The target is a bacterial SCP2 domain-containing protein.

Target sequence: MKFSLLLFLIGAKLRLTGLASGEFRKLLRRERFILVIGTADGSRARTFRVGNGWARSRRGADPRADTELVWCDPETAACIMLSKNELDVYSAIGSSKLRILGNFKYAMWFMRLAG

Starting antibody Fv, numbered sequentially along each chain: VH: QVQLVQSGAEVKKPGSSVKVSCKASGGTFSDAIISWVRQAPGQGLEWMGWILPEDGDTNYAQKFQGRVIITADESSNTAYMELNSLKSEDTAVYYCAKISTFDYDPDSGTFVFYPIIWGQGTMVTVSS VL: DIVLTQTPLSLPVSLGDQASISCRSSQSLVSGYTSNYIHWYLQKPGQSPKLLIYKNSYRASGVPDRFSGSGSGTDFTLKISRVEAEDLGVYFCSQFDSDDQFTFGAGTKLELK

Structure prediction before any mutation:
């Protein structure tokens, strides 16, 4: 429940920040990729599409994703995402609570934009 | 301008169920959160739950957990609230409300949620 | 769970009076992705609630300047500088809490003496 709302709100943040900031739109023009955030059991997922100066999202996992951020479970994900501490995310990767599959550059870029 | 139009008044017997509909007109449920709130005669407002129509995910007030089912059909721009095992104390006006999802502060990185648009209400009377 | 305590529950006034309604929240916590604000609604007889003040102090579209909201932390106030007949009804405060739930105060009935 909270995890799905947080993923939806990440998409809303990106869209609203893009409407408010030309500098942010310039950042969005520099990359083009598909990124999925989901859970290890596959029960929860959201796809983010970045390109052409904008970002959008929808429910579900797109199999064409360049990158996947896979959380061990939704409660752990929500707790770490709400901490607003980038080091907690890196610690989650180191402890295998969060796995990055595919293009690591896009994962790091996205986490910096969404945080 | 979005309006929320609810189904008509209902009279129900104790032990039965009611399902109230809430349809958006003049807009869509895209990027919406829909909440249900009831008001017994002469009483205040009581929050029942909300739904994220895109995902179907819900959050229910503890008092209604197990008795309320909130659903949505994004393709028809309609949300539903079903209340089971009705009792006389469930006699109330039931409102749907659209929650703000555009009130975002980029400096703090936070959203502010509050009902912005309310349906007209649906009177549900539970009597034998 | 959050509790919003409104005072008074009934506020008899004469037209032209200043009115003041208090809302006290049992919780000041922020969930990390939402800000903790009070919102005010007016419900006239036979009608749905209407948004009056949002985020403590901002007036909703079409709300006259005689309405003002203030407060922070756990203590919030709605003021009406000069009560008009159209202002009569029940006023509710509302808050979204850290458990992603909405809470309403019990209401304050603004009525003629």

All structures and binding outcomes here are computational estimates, and none has been measured.

The first step is light-chain L29V, at a CDR-L1 leucine with no persistent target contact. Under this variant, the predicted interaction is essentially unaffected, and the starting design remains the current lead. Val29 also makes no lasting contact. Elsewhere, the salt bridge from heavy-chain Asp31 to target Arg15 disappears at no evident cost.

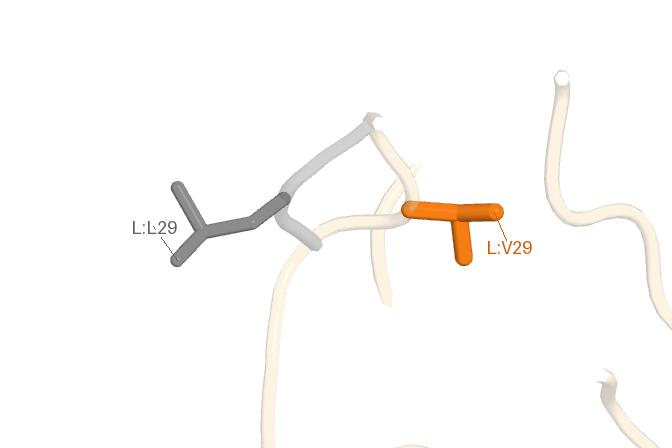
Light-chain L29V, with no target residue near enough to draw; close-ups show old side chains gray, new ones orange and target residues blue. The close-ups each come from a single predicted structure, whose polar contacts are dashed; the text counts only contacts that most of the models share.

Light-chain Y33K replaces a CDR-L1 tyrosine that rests against target Leu5, Leu6, Leu9 and Leu82. The variant is predicted to bind far more weakly than the current lead and is dropped. No reliable pose emerges. A flexible, charged lysine is probably a poor substitute for a ring among leucines.

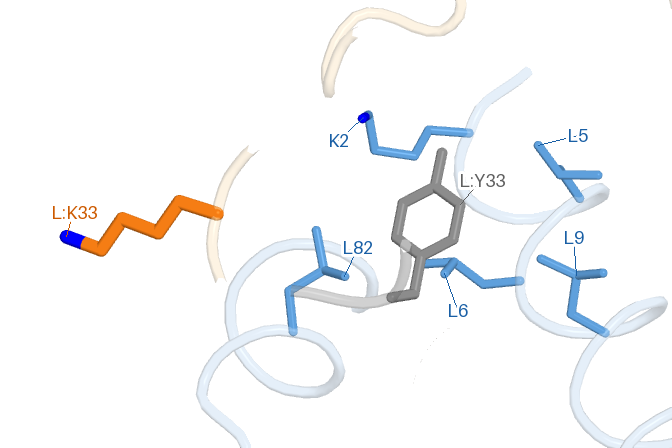
Light-chain Y33K, laid onto the earlier pose, with target Lys2, Leu5, Leu6, Leu9 and Leu82.

Heavy-chain T101S/S108Y alters two CDR-H3 residues that only graze the target, Thr101 at Leu16 and Ser108 at Lys84. Put simply, the pair is expected to loosen binding, and it is discarded. The pose is uncertain, and the lost methyl group cannot be separated from the added ring as a cause.

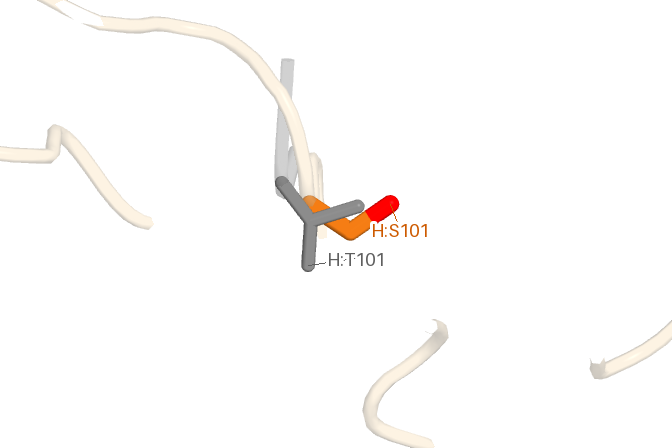
Heavy-chain T101S, with no target residue near enough to draw.

Heavy-chain F113W enlarges a CDR-H3 phenylalanine that lies against Leu9 of the target helix. Under this variant, the modelled interaction is strongly disfavoured, so Phe113 stays. There is no dependable pose to inspect, but the indole may be too bulky for the space.

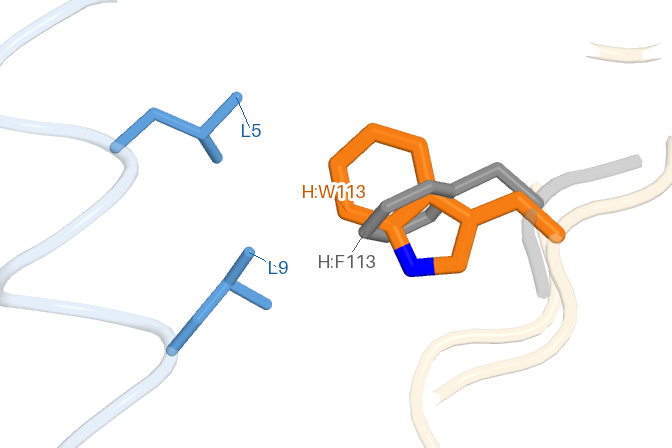
Heavy-chain F113W, with target Leu5 and Leu9.

The next step pairs heavy-chain G109F with light-chain D100E. Gly109, in CDR-H3, has no stable contact, while Asp100, in CDR-L3, forms a salt bridge with target Lys2. This binder is computed to bind more weakly than the current lead and is set aside. Its placement is unresolved. Either a ring replacing the flexible glycine or a longer acid beside Lys2 could be responsible.

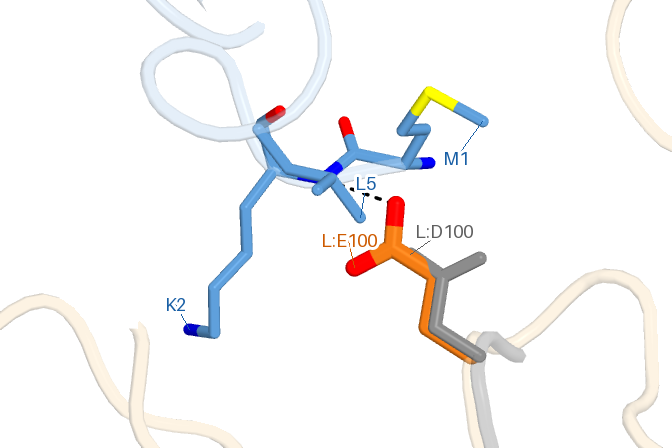
Light-chain D100E, with target Met1, Lys2 and Leu5.

Heavy-chain F113I exchanges the ring touching target Leu9 for a branched aliphatic side chain. The binder is predicted to hold about as tightly as before, and the current lead stands. Ile113 still meets Leu9, suggesting that aromaticity is dispensable here. Heavy-chain Leu52 and light-chain Asp100 gain contact with target Leu5, while heavy-chain Tyr104 loses target Leu16.

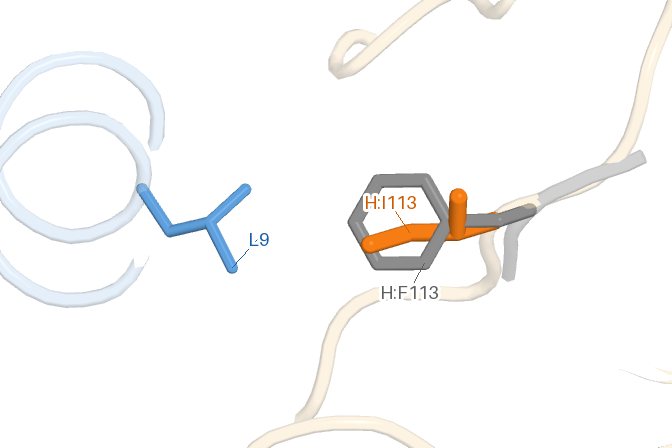
Heavy-chain F113I, with target Leu9.

Light-chain S31D/Y33F adds a charge at Ser31, which has no regular target contact, and removes the hydroxyl from the tyrosine among the target's leucines. Under this variant, the computed interaction is about the same, and neither change is adopted. Asp31 finds no lasting partner. Phe33 keeps target Leu6, Leu9 and Leu82 but loses Leu5, so the ring appears to do most of the work.

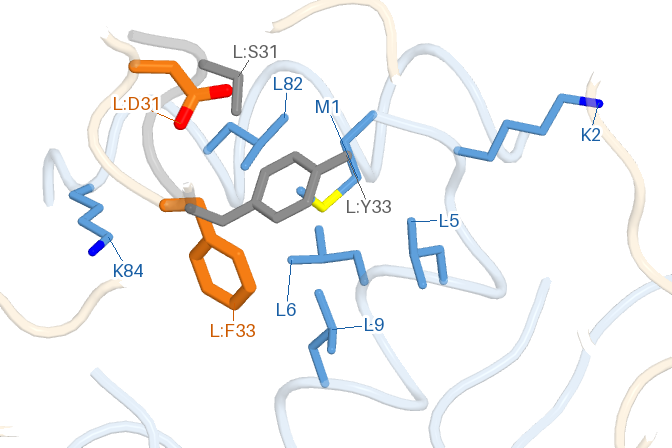
Light-chain S31D/Y33F, with target residues including Leu5, Leu6, Leu9 and Leu82.

Heavy-chain F113R substitutes a positive charge for the phenylalanine beside target Leu9. The variant is predicted to bind much more weakly than the current lead and is rejected. It cannot be placed with confidence. Burying a guanidinium group against a hydrophobic helix face would likely be costly.

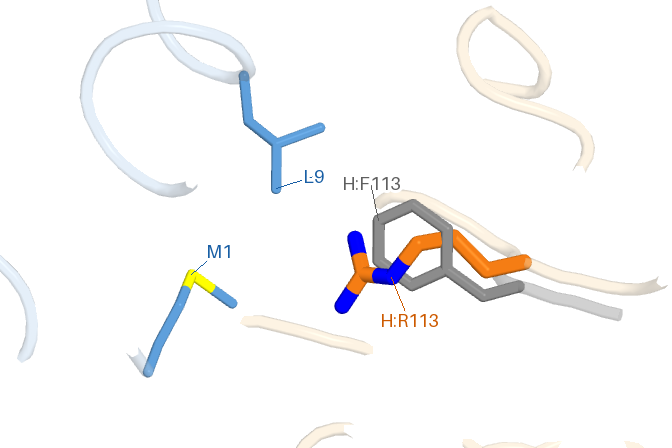
Heavy-chain F113R, with target Met1 and Leu9.

Heavy-chain E54Q/Y104W neutralises a CDR-H2 glutamate salt-bridged to target Arg46 and enlarges a CDR-H3 tyrosine touching target Lys13 and Leu16. Together, the changes are expected to make binding far looser, and both are abandoned. No trustworthy pose results. Losing the charge pair and crowding the helix are both plausible causes, and this step does not distinguish them.

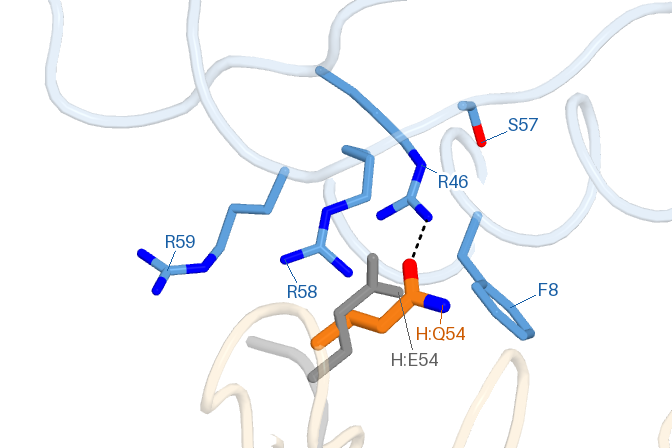
Heavy-chain E54Q, with target Phe8, Arg46, Ser57, Arg58 and Arg59.

Light-chain N56V changes a CDR-L2 asparagine that makes no sustained contact with the target. Under this variant, the predicted interaction is practically unaffected, and Asn56 is retained. Val56 is equally uninvolved, so its hydrophobic surface apparently has nothing on the target to cover.

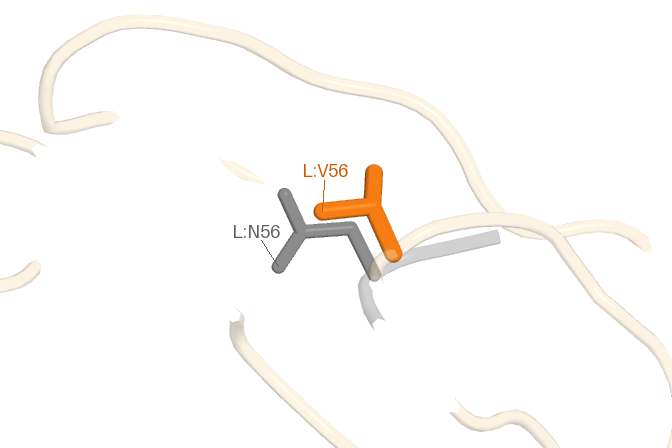
Light-chain N56V, with no target residue near enough to draw.

Heavy-chain F113L puts leucine in place of the ring against target Leu9. This binder is predicted to bind more strongly and becomes the current lead. Leu113 preserves the Leu9 contact. Heavy-chain Ile33 now reaches target Phe8, and heavy-chain Leu52 and light-chain Asp100 reach target Leu5. A smaller hydrophobic residue may let the helix settle closer. Isoleucine brought the same Leu5 contacts without a gain, however, so leucine's particular shape probably matters too.

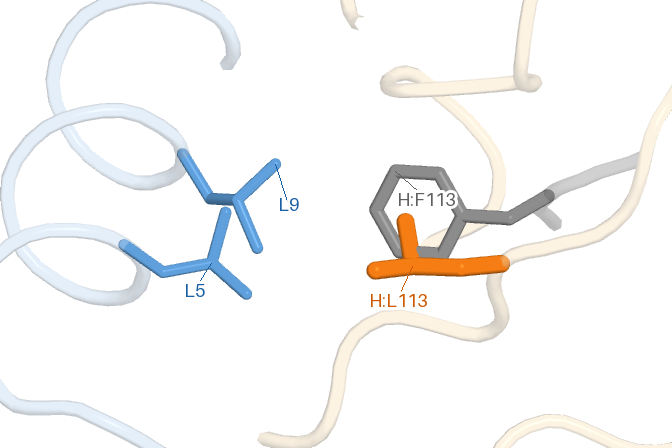
Heavy-chain F113L, with target Leu5 and Leu9.

Heavy-chain I33V shortens the CDR-H1 isoleucine that now sits against target Phe8. Put simply, the modelled grip weakens, and Ile33 stays. Valine only brushes Phe8, which suggests that isoleucine's extra carbon is needed to fill the gap to the ring.

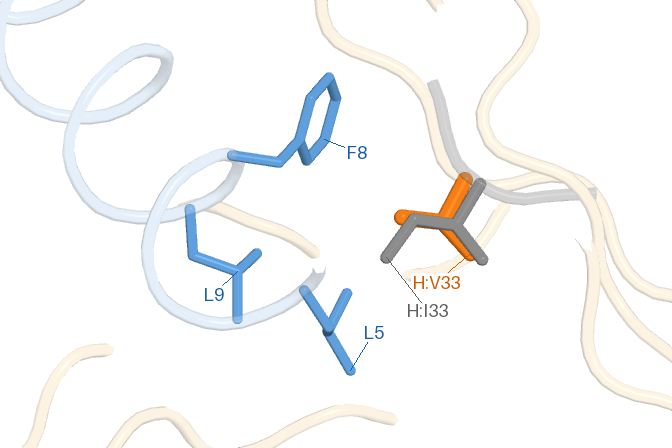
Heavy-chain I33V, with target Leu5, Phe8 and Leu9.

Heavy-chain G109D introduces an acid at the CDR-H3 glycine, which in the current lead lies just within reach of target Lys84. Under this variant, interaction is predicted to be favoured, and the change is carried forward. Asp109 forms salt bridges with target Lys13 and Lys84, plus a backbone hydrogen bond to Lys84. Engaging both lysines with one carboxylate seems to outweigh the loss of contact between heavy-chain Phe102 and target Leu16.

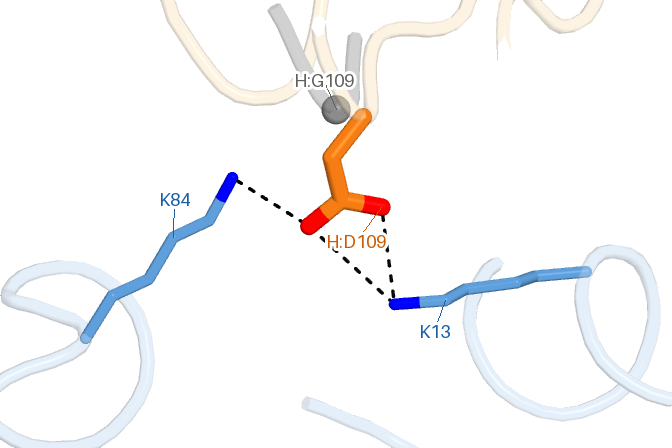
Heavy-chain G109D, with the old binder laid onto the new pose beside target Lys13 and Lys84.

Heavy-chain A32S is next combined with light-chain Y33F. Ala32, in CDR-H1, skims target Phe8, while Tyr33 now contacts target Met1, Leu6, Leu9, Ile10 and Leu82. The variant is computed to bind more strongly and takes over as the current lead. Ser32 remains marginal, whereas Phe33 keeps the tyrosine's partners and adds target Lys13. The backbone hydrogen bond to target Arg59 passes from heavy-chain Asp55 to Glu54, and heavy-chain Asp109 loses its backbone bond to Lys84. Phenylalanine may suit this nonpolar patch, but its earlier pairing was neutral, and neither change can be credited alone.

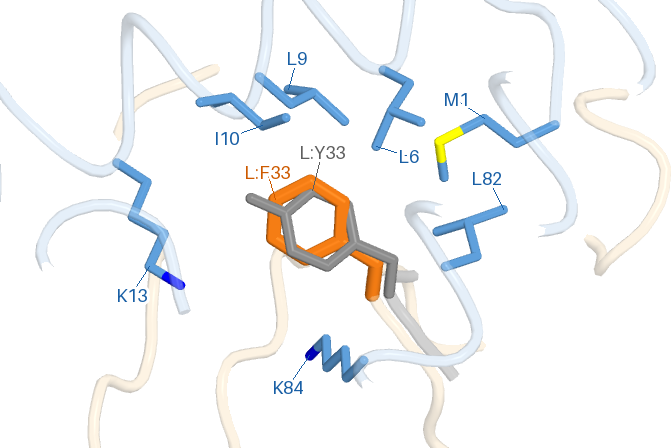
Light-chain Y33F, with target Met1, Leu6, Leu9, Ile10, Lys13, Leu82 and Lys84.

Heavy-chain D109G restores glycine in place of the aspartate paired with target Lys13 and Lys84. The binder is expected to hold far less tightly, so Asp109 is kept. Glycine makes neither salt bridge and scarcely reaches Lys84. Heavy-chain Glu54 also loses its packing against target Arg58, and light-chain Phe33 loses Lys13. The reversal supports the inference that this acid anchors the loop.

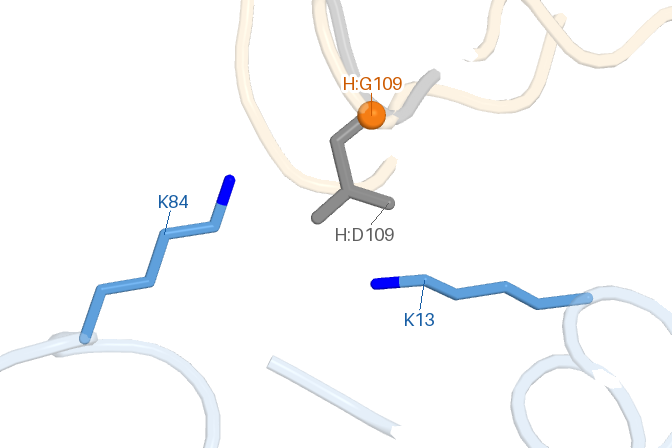
Heavy-chain D109G, with target Lys13 and Lys84.

Heavy-chain T58N changes a CDR-H2 threonine that shares a backbone hydrogen bond with target Lys2. Under this variant, the modelled interaction is about unchanged, and the current lead stands. Asn58 retains the bond, as is reasonable for a contact made through the main chain.

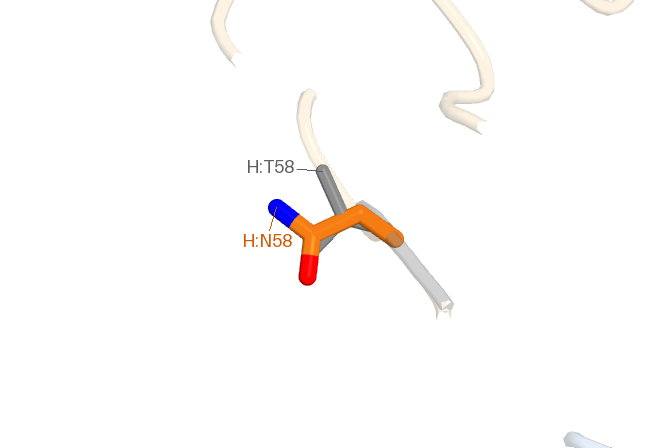
Heavy-chain T58N, with no target residue near enough to draw.

The best design carries heavy-chain A32S/G109D/F113L and light-chain Y33F. It has a confidently modelled interface and is predicted to bind far more strongly than the starting antibody.

Final sequence: VH: QVQLVQSGAEVKKPGSSVKVSCKASGGTFSDSIISWVRQAPGQGLEWMGWILPEDGDTNYAQKFQGRVIITADESSNTAYMELNSLKSEDTAVYYCAKISTFDYDPDSDTFVLYPIIWGQGTMVTVSS VL: DIVLTQTPLSLPVSLGDQASISCRSSQSLVSGFTSNYIHWYLQKPGQSPKLLIYKNSYRASGVPDRFSGSGSGTDFTLKISRVEAEDLGVYFCSQFDSDDQFTFGAGTKLELK

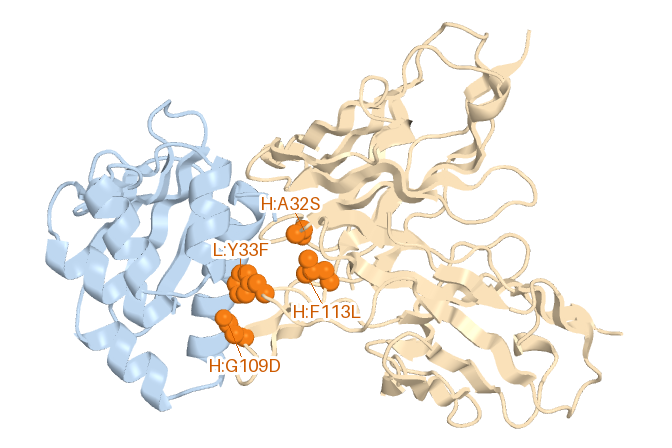
The final complex, with the target pale blue, the binder pale orange and side chains that differ from the start as orange spheres.

The predictions favour hydrophobic cover for the target's N-terminal helix. Light-chain position 33 suits an aromatic ring against target Leu6, Leu9, Ile10 and Leu82, and heavy-chain Phe111, never varied, spans Leu9 to Leu16. Heavy-chain Trp50 and Leu52 cover target Leu5, while heavy-chain position 33 does better with isoleucine than valine against Phe8. Leucine is the best residue tried at heavy-chain 113, although it is not among the final model's main contacts and may act by shaping the fit.

Around this core, the predictions favour acids facing the target's basic residues. The clearest case is heavy-chain Asp109 between Lys13 and Lys84. Heavy-chain Glu54 and Asp55 also pair with target Arg46, and Glu54 with Arg58, though neither was tested alone. Changes at light-chain positions 29 and 56, away from the target, offer no predicted benefit. The choices to avoid are lysine at light-chain 33, arginine or tryptophan at heavy-chain 113, valine at heavy-chain 33, and loss of the acid at heavy-chain 109.